Target: Surface-adhesin protein E-like domain-containing protein from Gemmatimonadaceae bacterium.

Target sequence: MTRSILLVLAGGVAGLASAPADAQPAWPVILRNANVTVALDTAAAKRNADGSYLTVTRWDYASLHALESRRPYMSMTQTALVRCAPVRIKRLNESFYAANGAVVGEGTPPHPRDVQYMTWDRLKTGSDGSRAMSQVCALLTRRERRR

Starting minibinder sequence: MSFFDDWLEDDDDYEYDEEDVEIAKKLYKEAKEKGMSFEDYLEKVFKDLEPKAFELIYNRYRAILRYLLKKE

This is the structural model for those sequences.
Amino acid sequence: MTRSILLVLAGGVAGLASAPADAQPAWPVILRNANVTVALDTAAAKRNADGSYLTVTRWDYASLHALESRRPYMSMTQTALVRCAPVRIKRLNESFYAANGAVVGEGTPPHPRDVQYMTWDRLKTGSDGSRAMSQVCALLTRRERRR
Amino acid sequence: MSFFDDWLEDDDDYEYDEEDVEIAKKLYKEAKEKGMSFEDYLEKVFKDLEPKAFELIYNRYRAILRYLLKKE
Repeated sequence: MTRSILLVLAGGVAGLASAPADAQPAWPVILRNANVTVALDTAAAKRNADGSYLTVTRWDYASLHALESRRPYMSMTQTALVRCAPVRIKRLNESFYAANGAVVGEGTPPHPRDVQYMTWDRLKTGSDGSRAMSQVCALLTRRERRR
Repeated sequence: MSFFDDWLEDDDDYEYDEEDVEIAKKLYKEAKEKGMSFEDYLEKVFKDLEPKAFELIYNRYRAILRYLLKKE
């Protein structure tokens, strides 16, 4: 059960380790459909000077997926920069986990100097990525308006 | 989705971001100043990127440059 404990601690750390003044859910679910449940780490989210957002999302799939190496995974954590009008994404890093929480694929984040050269990609209309990032944008822009 | 391809728009009338276009122009100018092909210059500049990240960036900037040169 040790790997599941590590996954819960890592996934729940933002929620469980939140300061007492933060009654807000640390990882609200922003998309749920037949294929996937996506949650956003609101504590890690921040707006950059250029108006983009640093985002961390967790993707829990309803069915088994496989990397090119054929290793199976059931969830992913993604770090990305997101623009919102129109929606564009720079995917910085992705890590993949088996059903038991074991790491099956871990990306290497780009050197900070190289981030500027990563392109602002348009997402395919109707994809789960497009739907999820639209919800990220809705949540984060609404949060700013409440300030 | 484990890989970026399922999320990304297909390679047709792809609308490029203005910042990416300006970076492509800068990289092209720098390559010419150094007497290098654009492809060789991209390989030099991005030699330390992870292979999948490099492939995406390399293909994207080549596509942007091709788009810019066709508009002449």

All structures and binding outcomes here were predicted by computation, and none came from an assay.

## Variant 1: A53Q

Introduced into the starting binder, A53Q was a predicted improvement for binding. Ala53, in the binder's fourth helix, had made no consistent contact with the target. The longer glutamine hydrogen-bonded to the backbone of target Leu92, so the gain probably came from a polar side chain reaching a strand that alanine could not. This variant became the parent sequence.

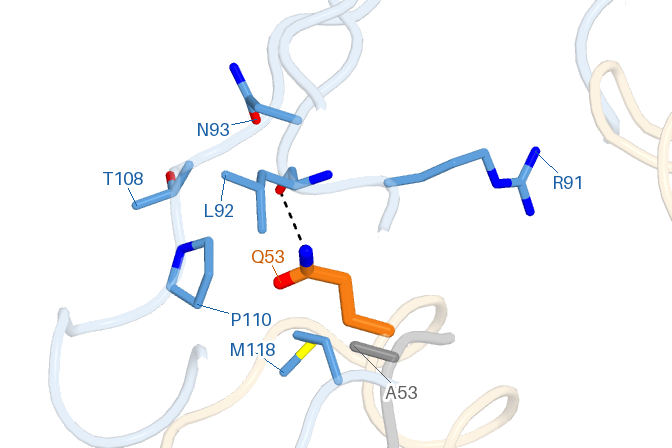
A53Q near target Leu92, Arg91 and Asn93, with the old side chain in gray, the new one in orange and target residues in blue. Here and below, any dashes link polar atoms that lie close in one sampled model; the text counts only contacts that most of the models share.

## Variant 2: E15D/D20M

Upon E15D/D20M, the complex was predicted to form far less readily. In the binder's loop, Glu15 had formed a salt bridge with target Arg122, which the shorter aspartate only grazed. Asp20, in the second helix, had rested against target Thr119 and Trp120 and hydrogen-bonded to the Trp120 backbone, whereas methionine kept only the Thr119 contact. Either lost polar interaction could have contributed, and both mutations were dropped.

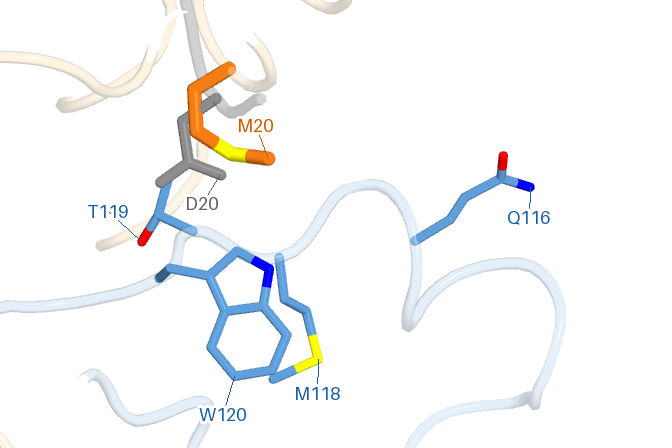
D20M beside target Thr119 and Trp120.

## Variant 3: D17Y/Y61N

In simulations, the D17Y/Y61N variant bound far less favorably than the parent sequence. The binder's loop residue Asp17 had paired with target Arg83 and lain against Trp120. Binder Tyr61, in the fourth helix, had hydrogen-bonded to the backbone of target Tyr117 and touched Thr119. The variant gave no reliable binding pose, so its contacts were unknown, although the mutations removed both a negative charge and a long aromatic side chain. Neither was kept.

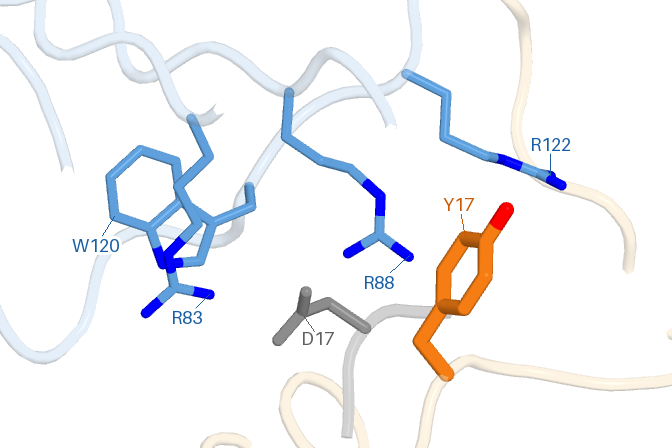
D17Y with target Arg83, Arg88, Trp120 and Arg122.

## Variant 4: E15I/L56I

E15I/L56I was a predicted setback for binding. Isoleucine at binder position 15 could not keep the salt bridge to target Arg122, and binder Glu9 also lost its backbone hydrogen bond to that arginine. Position 56, in the fourth helix, hardly met the target with either side chain. A looser hold on Arg122 was the likelier cause, and the parent sequence was retained.

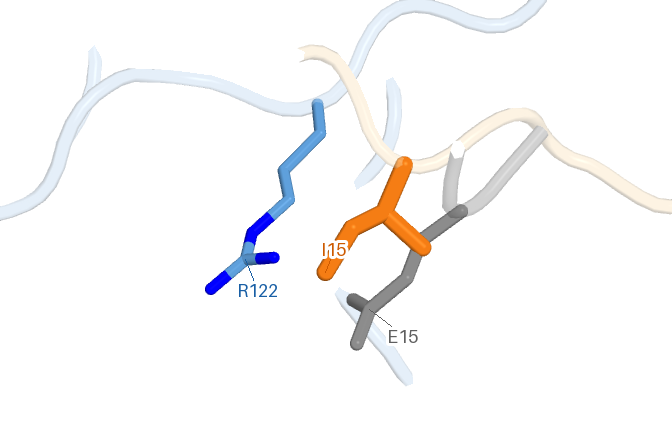
E15I next to target Arg122.

## Variant 5: D11E/R60I

With D11E/R60I, the modelled complex formed far less readily, and the binder could not be placed with confidence. Its loop residue Asp11 had had no regular target contact, but Arg60, in the fourth helix, had leaned on target Thr119 and formed a salt bridge with Asp121. Losing that charge pair was a plausible explanation, though it was not tested alone. The variant was discarded.

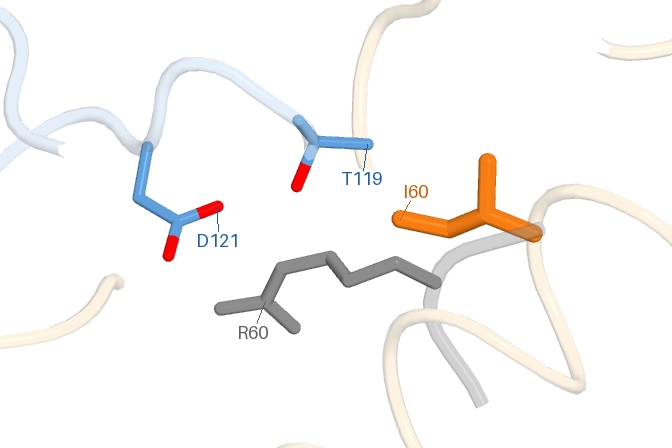
R60I with target Thr119 and Asp121.

## Variant 6: S2Y

The S2Y variant was computed to bind about as favorably as the parent sequence. Ser2, at the binder's N-terminal end, had brushed target Glu68. Tyrosine also came near target Tyr73 and Phe96 but settled against none of them, which may be why its bulk added nothing. Serine stayed.

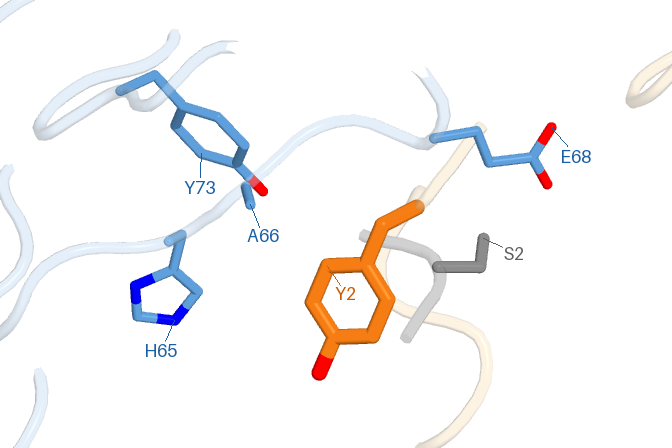
S2Y near target His65, Ala66, Glu68 and Tyr73.

## Variant 7: F3Q/Y61F

F3Q/Y61F was a large predicted setback and left no dependable pose. In the parent sequence, Phe3 of the first helix had only skimmed target Tyr73, Met76 and Glu94. Phenylalanine at binder position 61 kept the ring but lacked the hydroxyl needed to bond to the target Tyr117 backbone. This suggested that the hydroxyl mattered, although F3Q could have contributed. Both mutations were dropped.

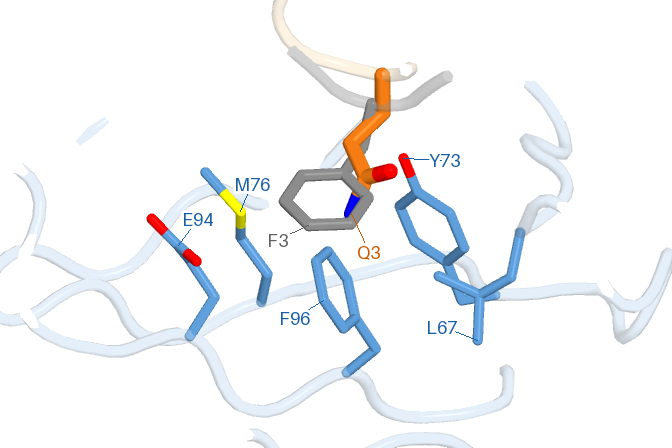
F3Q with target Tyr73, Met76, Glu94 and Phe96.

## Variant 8: D17W/Y61M

Upon D17W/Y61M, the complex was expected to form far less readily, and its arrangement was uncertain. Tryptophan had no charge to offer target Arg83, and methionine was a poor substitute for tyrosine's hydrogen bond to target Tyr117. As in variant 3, hydrophobic bulk or a different side chain apparently could not replace these specific interactions, but the two effects were inseparable. Neither mutation went forward.

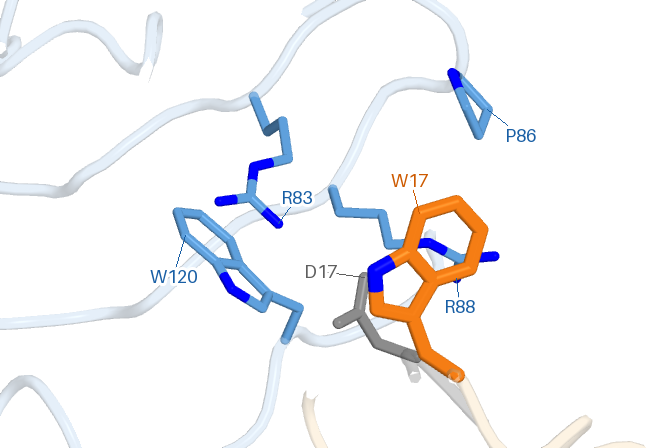
D17W with target Arg83, Pro86, Arg88 and Trp120.

## Variant 9: E19K

In simulations, the E19K variant bound about as favorably as the parent sequence. Glu19, in the binder's second helix, had formed a salt bridge with target Arg83. Lysine put a positive charge near that arginine but also lay against target Trp120. The new packing may have offset the repulsion, or this salt bridge may have contributed little. Glutamate was retained.

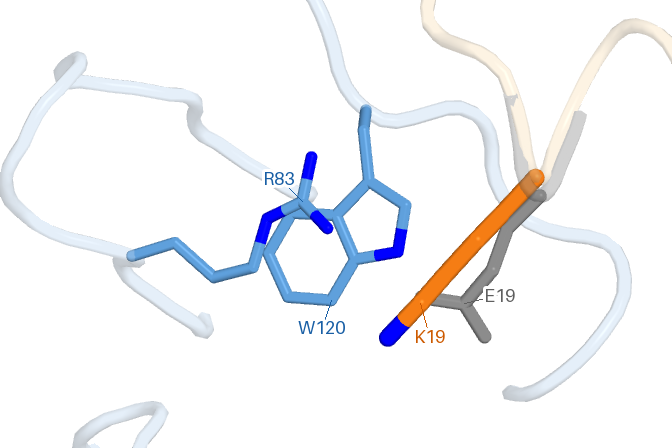
E19K beside target Arg83 and Trp120.

## Variant 10: W7E/R60E

Introduced together, W7E/R60E was a predicted setback for binding. Trp7, in the binder's first helix, had nestled against target Trp59, Gln78, Leu123 and Gly129. Glutamate kept the backbone hydrogen bond to target Lys124 and added hydrogen bonds to Ser127 and the backbone of Asp128 and Gly129, but brought its charge close to Asp128. Binder Glu60 still touched target Thr119 but lost the salt bridge to Asp121. Acidic side chains may have suited neither site, and the variant was set aside.

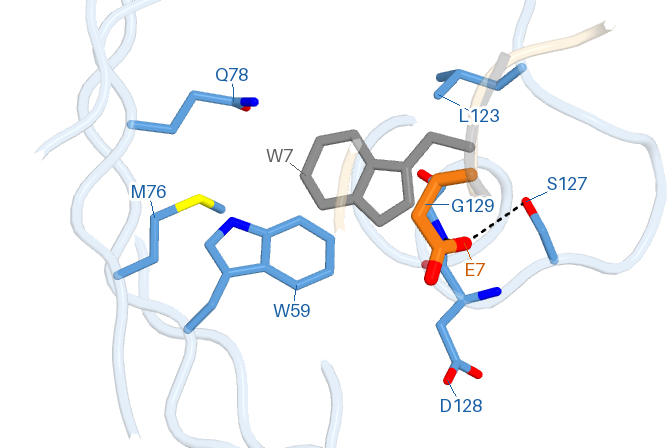
W7E among target Trp59, Leu123, Ser127, Asp128 and Gly129.

## Variant 11: W7F/E50P

Upon W7F/E50P, the modelled complex formed about as readily as before. Binder Phe7 kept the contacts with target Trp59 and Gly129 and the backbone bond to Lys124, while trading Gln78 and Leu123 for Ser127 and Asp128. In the loop before the binder's fourth helix, proline gave up Glu50's hydrogen bonds to target Thr108 but still touched it. Neither the tryptophan nor those bonds appeared essential. The parent sequence was unchanged.

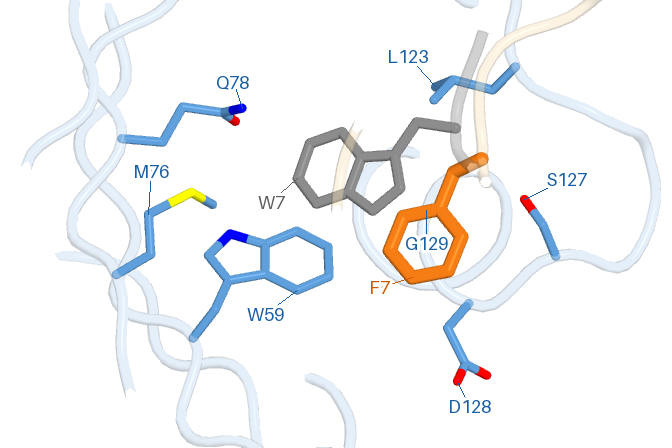
W7F with target Trp59, Ser127, Asp128 and Gly129.

## Variant 12: D20F/R60H

The D20F/R60H variant was predicted to bind far less favorably than the parent sequence, with no trustworthy pose. Phenylalanine could not reproduce binder Asp20's hydrogen bond to the target Trp120 backbone. Histidine, shorter than arginine and mostly uncharged, was unlikely to maintain the salt bridge to target Asp121. Both mutations faced the same target loop, and either could have been responsible. They were not kept.

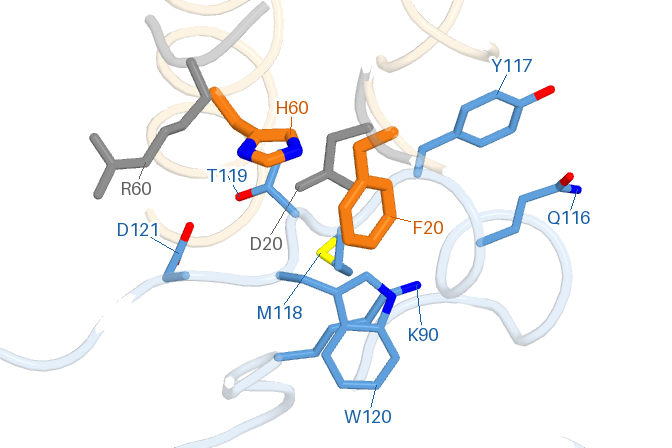
D20F/R60H laid onto the parent sequence's pose, near target Thr119, Trp120 and Asp121.

## Variant 13: E9P/L56A

E9P/L56A was a neutral change for predicted binding. Proline in the binder's loop lost Glu9's backbone hydrogen bond to target Arg122 and rested on Asp121 instead. Neighboring binder Asp10 took up a backbone bond to Arg122, perhaps compensating. Ala56 lost only the leucine's marginal contacts with target Arg91 and Asp121. Neither mutation was adopted.

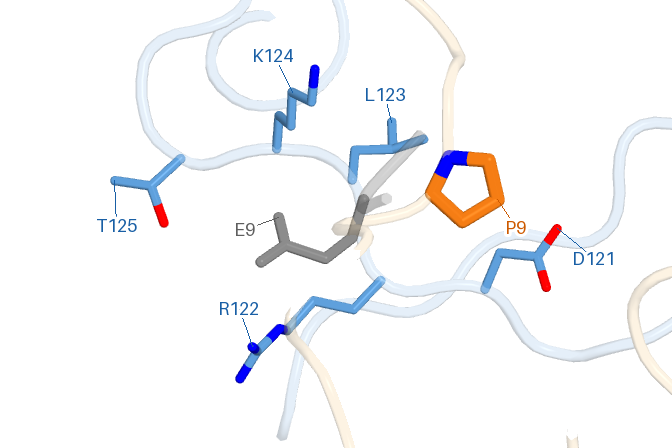
E9P along target Asp121, Arg122, Leu123 and Lys124.

## Variant 14: Y14Q/K52R

Upon Y14Q/K52R, the complex was predicted to form more readily. Binder Tyr14 had made no lasting contact in the parent sequence, whereas glutamine at this loop position lay against target Arg122. In the fourth helix, Arg52 exchanged the lysine's salt bridge to target Glu68 for packing on Phe96, a natural partner for arginine's flat guanidinium group. Either new contact might have supplied the gain, and both mutations entered the parent sequence.

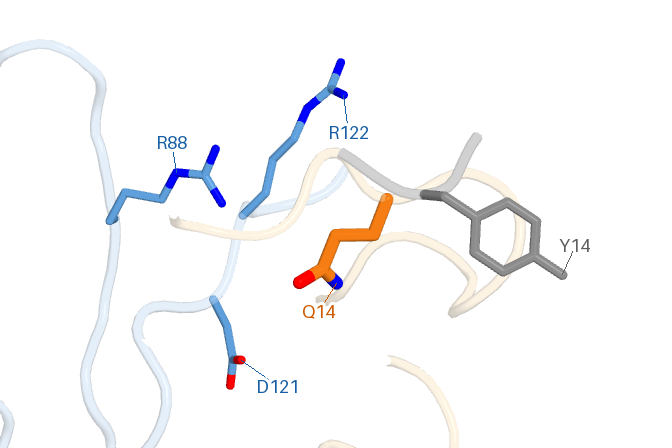
Y14Q near target Arg88, Asp121 and Arg122, with the old binder laid onto the new pose.

## Variant 15: D6S/E19I

In simulations, the D6S/E19I variant bound far less favorably than the parent sequence and had no well-defined pose. Asp6, in the binder's first helix, had only lightly touched target Lys124 and Ser127. Isoleucine removed binder Glu19's salt bridge to target Arg83, but E19K had done so without a predicted penalty. The contacts therefore did not explain this result. The variant was dropped.

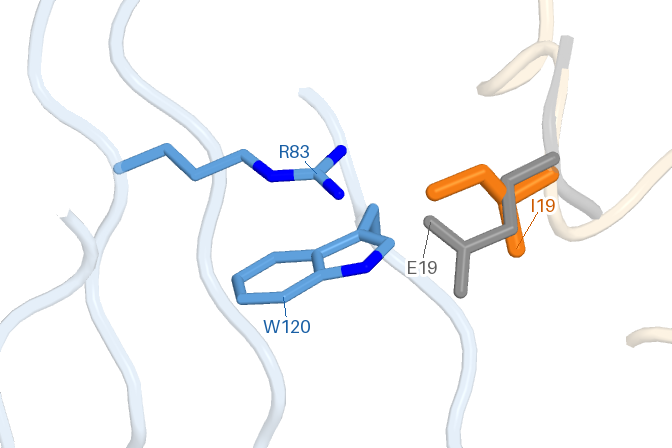
E19I laid onto the parent sequence's pose, beside target Arg83 and Trp120.

## Variant 16: Y61L

Introduced alone, Y61L was a large setback for predicted binding. Leucine still touched target Thr119 but lost both the packing on Tyr117 and the hydrogen bond to its backbone. Elsewhere, binder Asp17 switched its salt bridge from target Arg83 to Arg88. This variant isolated binder position 61 and, with the earlier asparagine, phenylalanine and methionine variants, suggested a need for both tyrosine's reach and its hydroxyl. Tyrosine stayed.

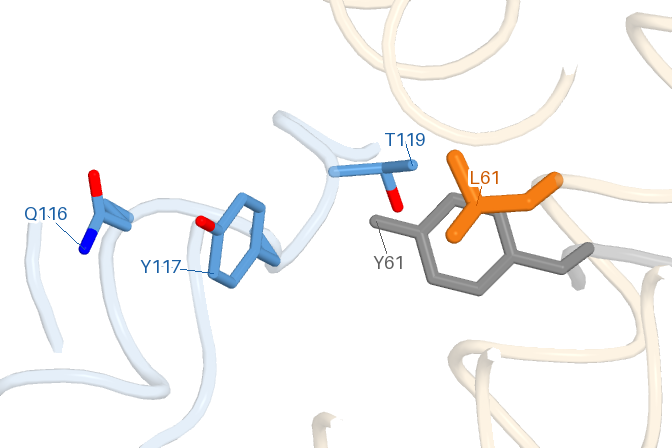
Y61L with target Gln116, Tyr117 and Thr119.

## Variant 17: F3E/W7Q

With F3E/W7Q, the modelled complex formed more readily. Binder Phe3 had rested on target Glu68, while Glu3 lay against the target's Tyr61 and His65 and hydrogen-bonded through its backbone to Tyr73. Binder Gln7 kept the backbone bond to target Lys124, touched Ser127 and Asp128, and hydrogen-bonded to the Gly129 backbone. Unlike the earlier glutamate, it brought no negative charge to Asp128.

Binder Phe4 gained contacts with target Trp59 and Met76, which Trp7 had covered. This repacking may have let the helix add polar contacts while keeping the hydrophobic patch covered. Both mutations were carried forward, with their separate contributions unknown.

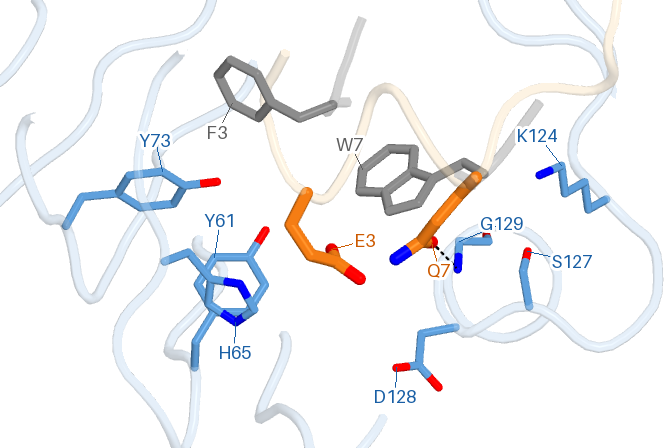
F3E/W7Q with target Tyr61, His65, Tyr73, Lys124, Ser127, Asp128 and Gly129.

## Variant 18: D17W/R52I

The D17W/R52I variant was computed to bind far less favorably than the parent sequence. Binder Trp17 spread over target Arg83, Pro86, Arg88 and Trp120 but made no salt bridge. Binder Arg52 had paired with target Glu94 and lain on Phe96, despite the like charge of nearby Arg91, whereas isoleucine made no consistent contact. The added packing seemingly could not make up for these losses, and the variant was discarded.

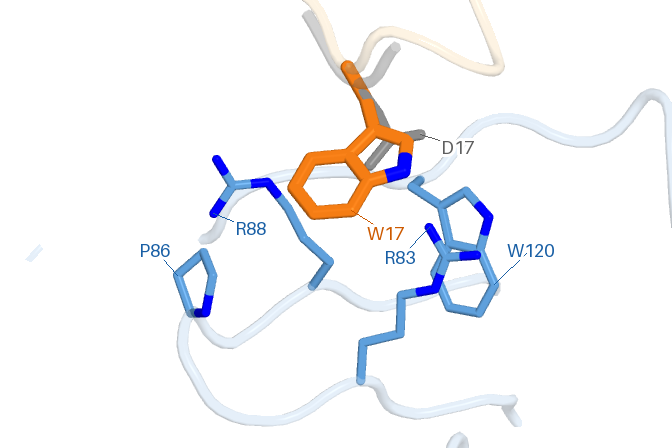
D17W against target Arg83, Pro86, Arg88 and Trp120.

## Variant 19: D17E/V45K

D17E/V45K was a predicted improvement for binding. Binder Glu17 kept the salt bridge to target Arg83 and the contact with Trp120, and its longer side chain also paired with Arg88. In the third helix, Val45 had not engaged the target, but lysine lay against target Tyr117. Either addition could have helped, and both were kept.

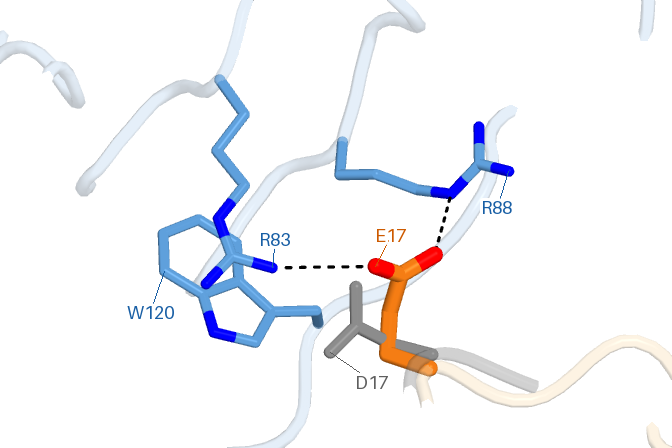
D17E with target Arg83, Arg88 and Trp120.

## What the target wants from a binder

Variant 19 was the best design overall, carrying F3E/W7Q/Y14Q/D17E/V45K/K52R/A53Q. It was predicted to bind far better than the starting binder, with a confidently modelled interface.

Final sequence: MSEFDDQLEDDDDQEYEEEDVEIAKKLYKEAKEKGMSFEDYLEKKFKDLEPRQFELIYNRYRAILRYLLKKE

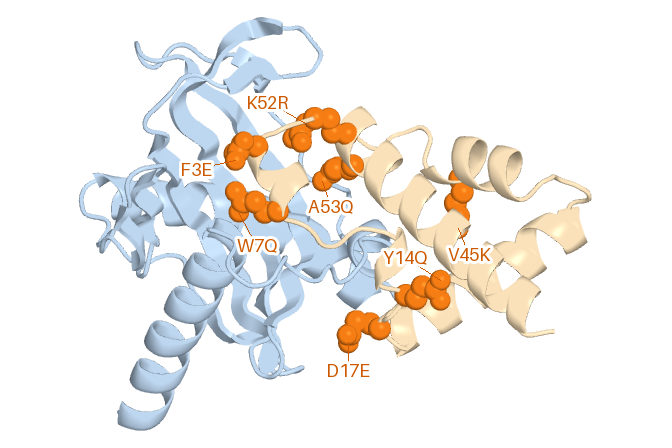
The final complex, with the target in pale blue, the binder in pale orange and side chains that differ from the start as orange spheres.

The predictions favored a firm hold on the target loop running from Tyr117 to Lys124. The clearest requirement was tyrosine at binder position 61, bonded to the target Tyr117 backbone. Binder Asp20 at the Trp120 backbone, Arg60 at Asp121 and Glu15 at Arg122 also appeared valuable, though each was changed only in pairs. Binder position 17 did best with an acid, and glutamate reached both target Arg83 and Arg88.

Along the target's strands, the predictions favored glutamine at binder position 53 for the Leu92 backbone, the one gain traced to a single mutation. The best design also had Arg52 at target Glu94 and Phe96, Lys45 against target Tyr117, and polar Glu3 and Gln7 flanking a Phe4 that covered target Trp59 and Met76. Binder positions 2, 9, 50 and 56 seemed more tolerant.

The predictions argued against replacing binder Tyr61, putting aromatic or other hydrophobic side chains at positions 17 and 20, and removing the positive charge that faced target Asp121.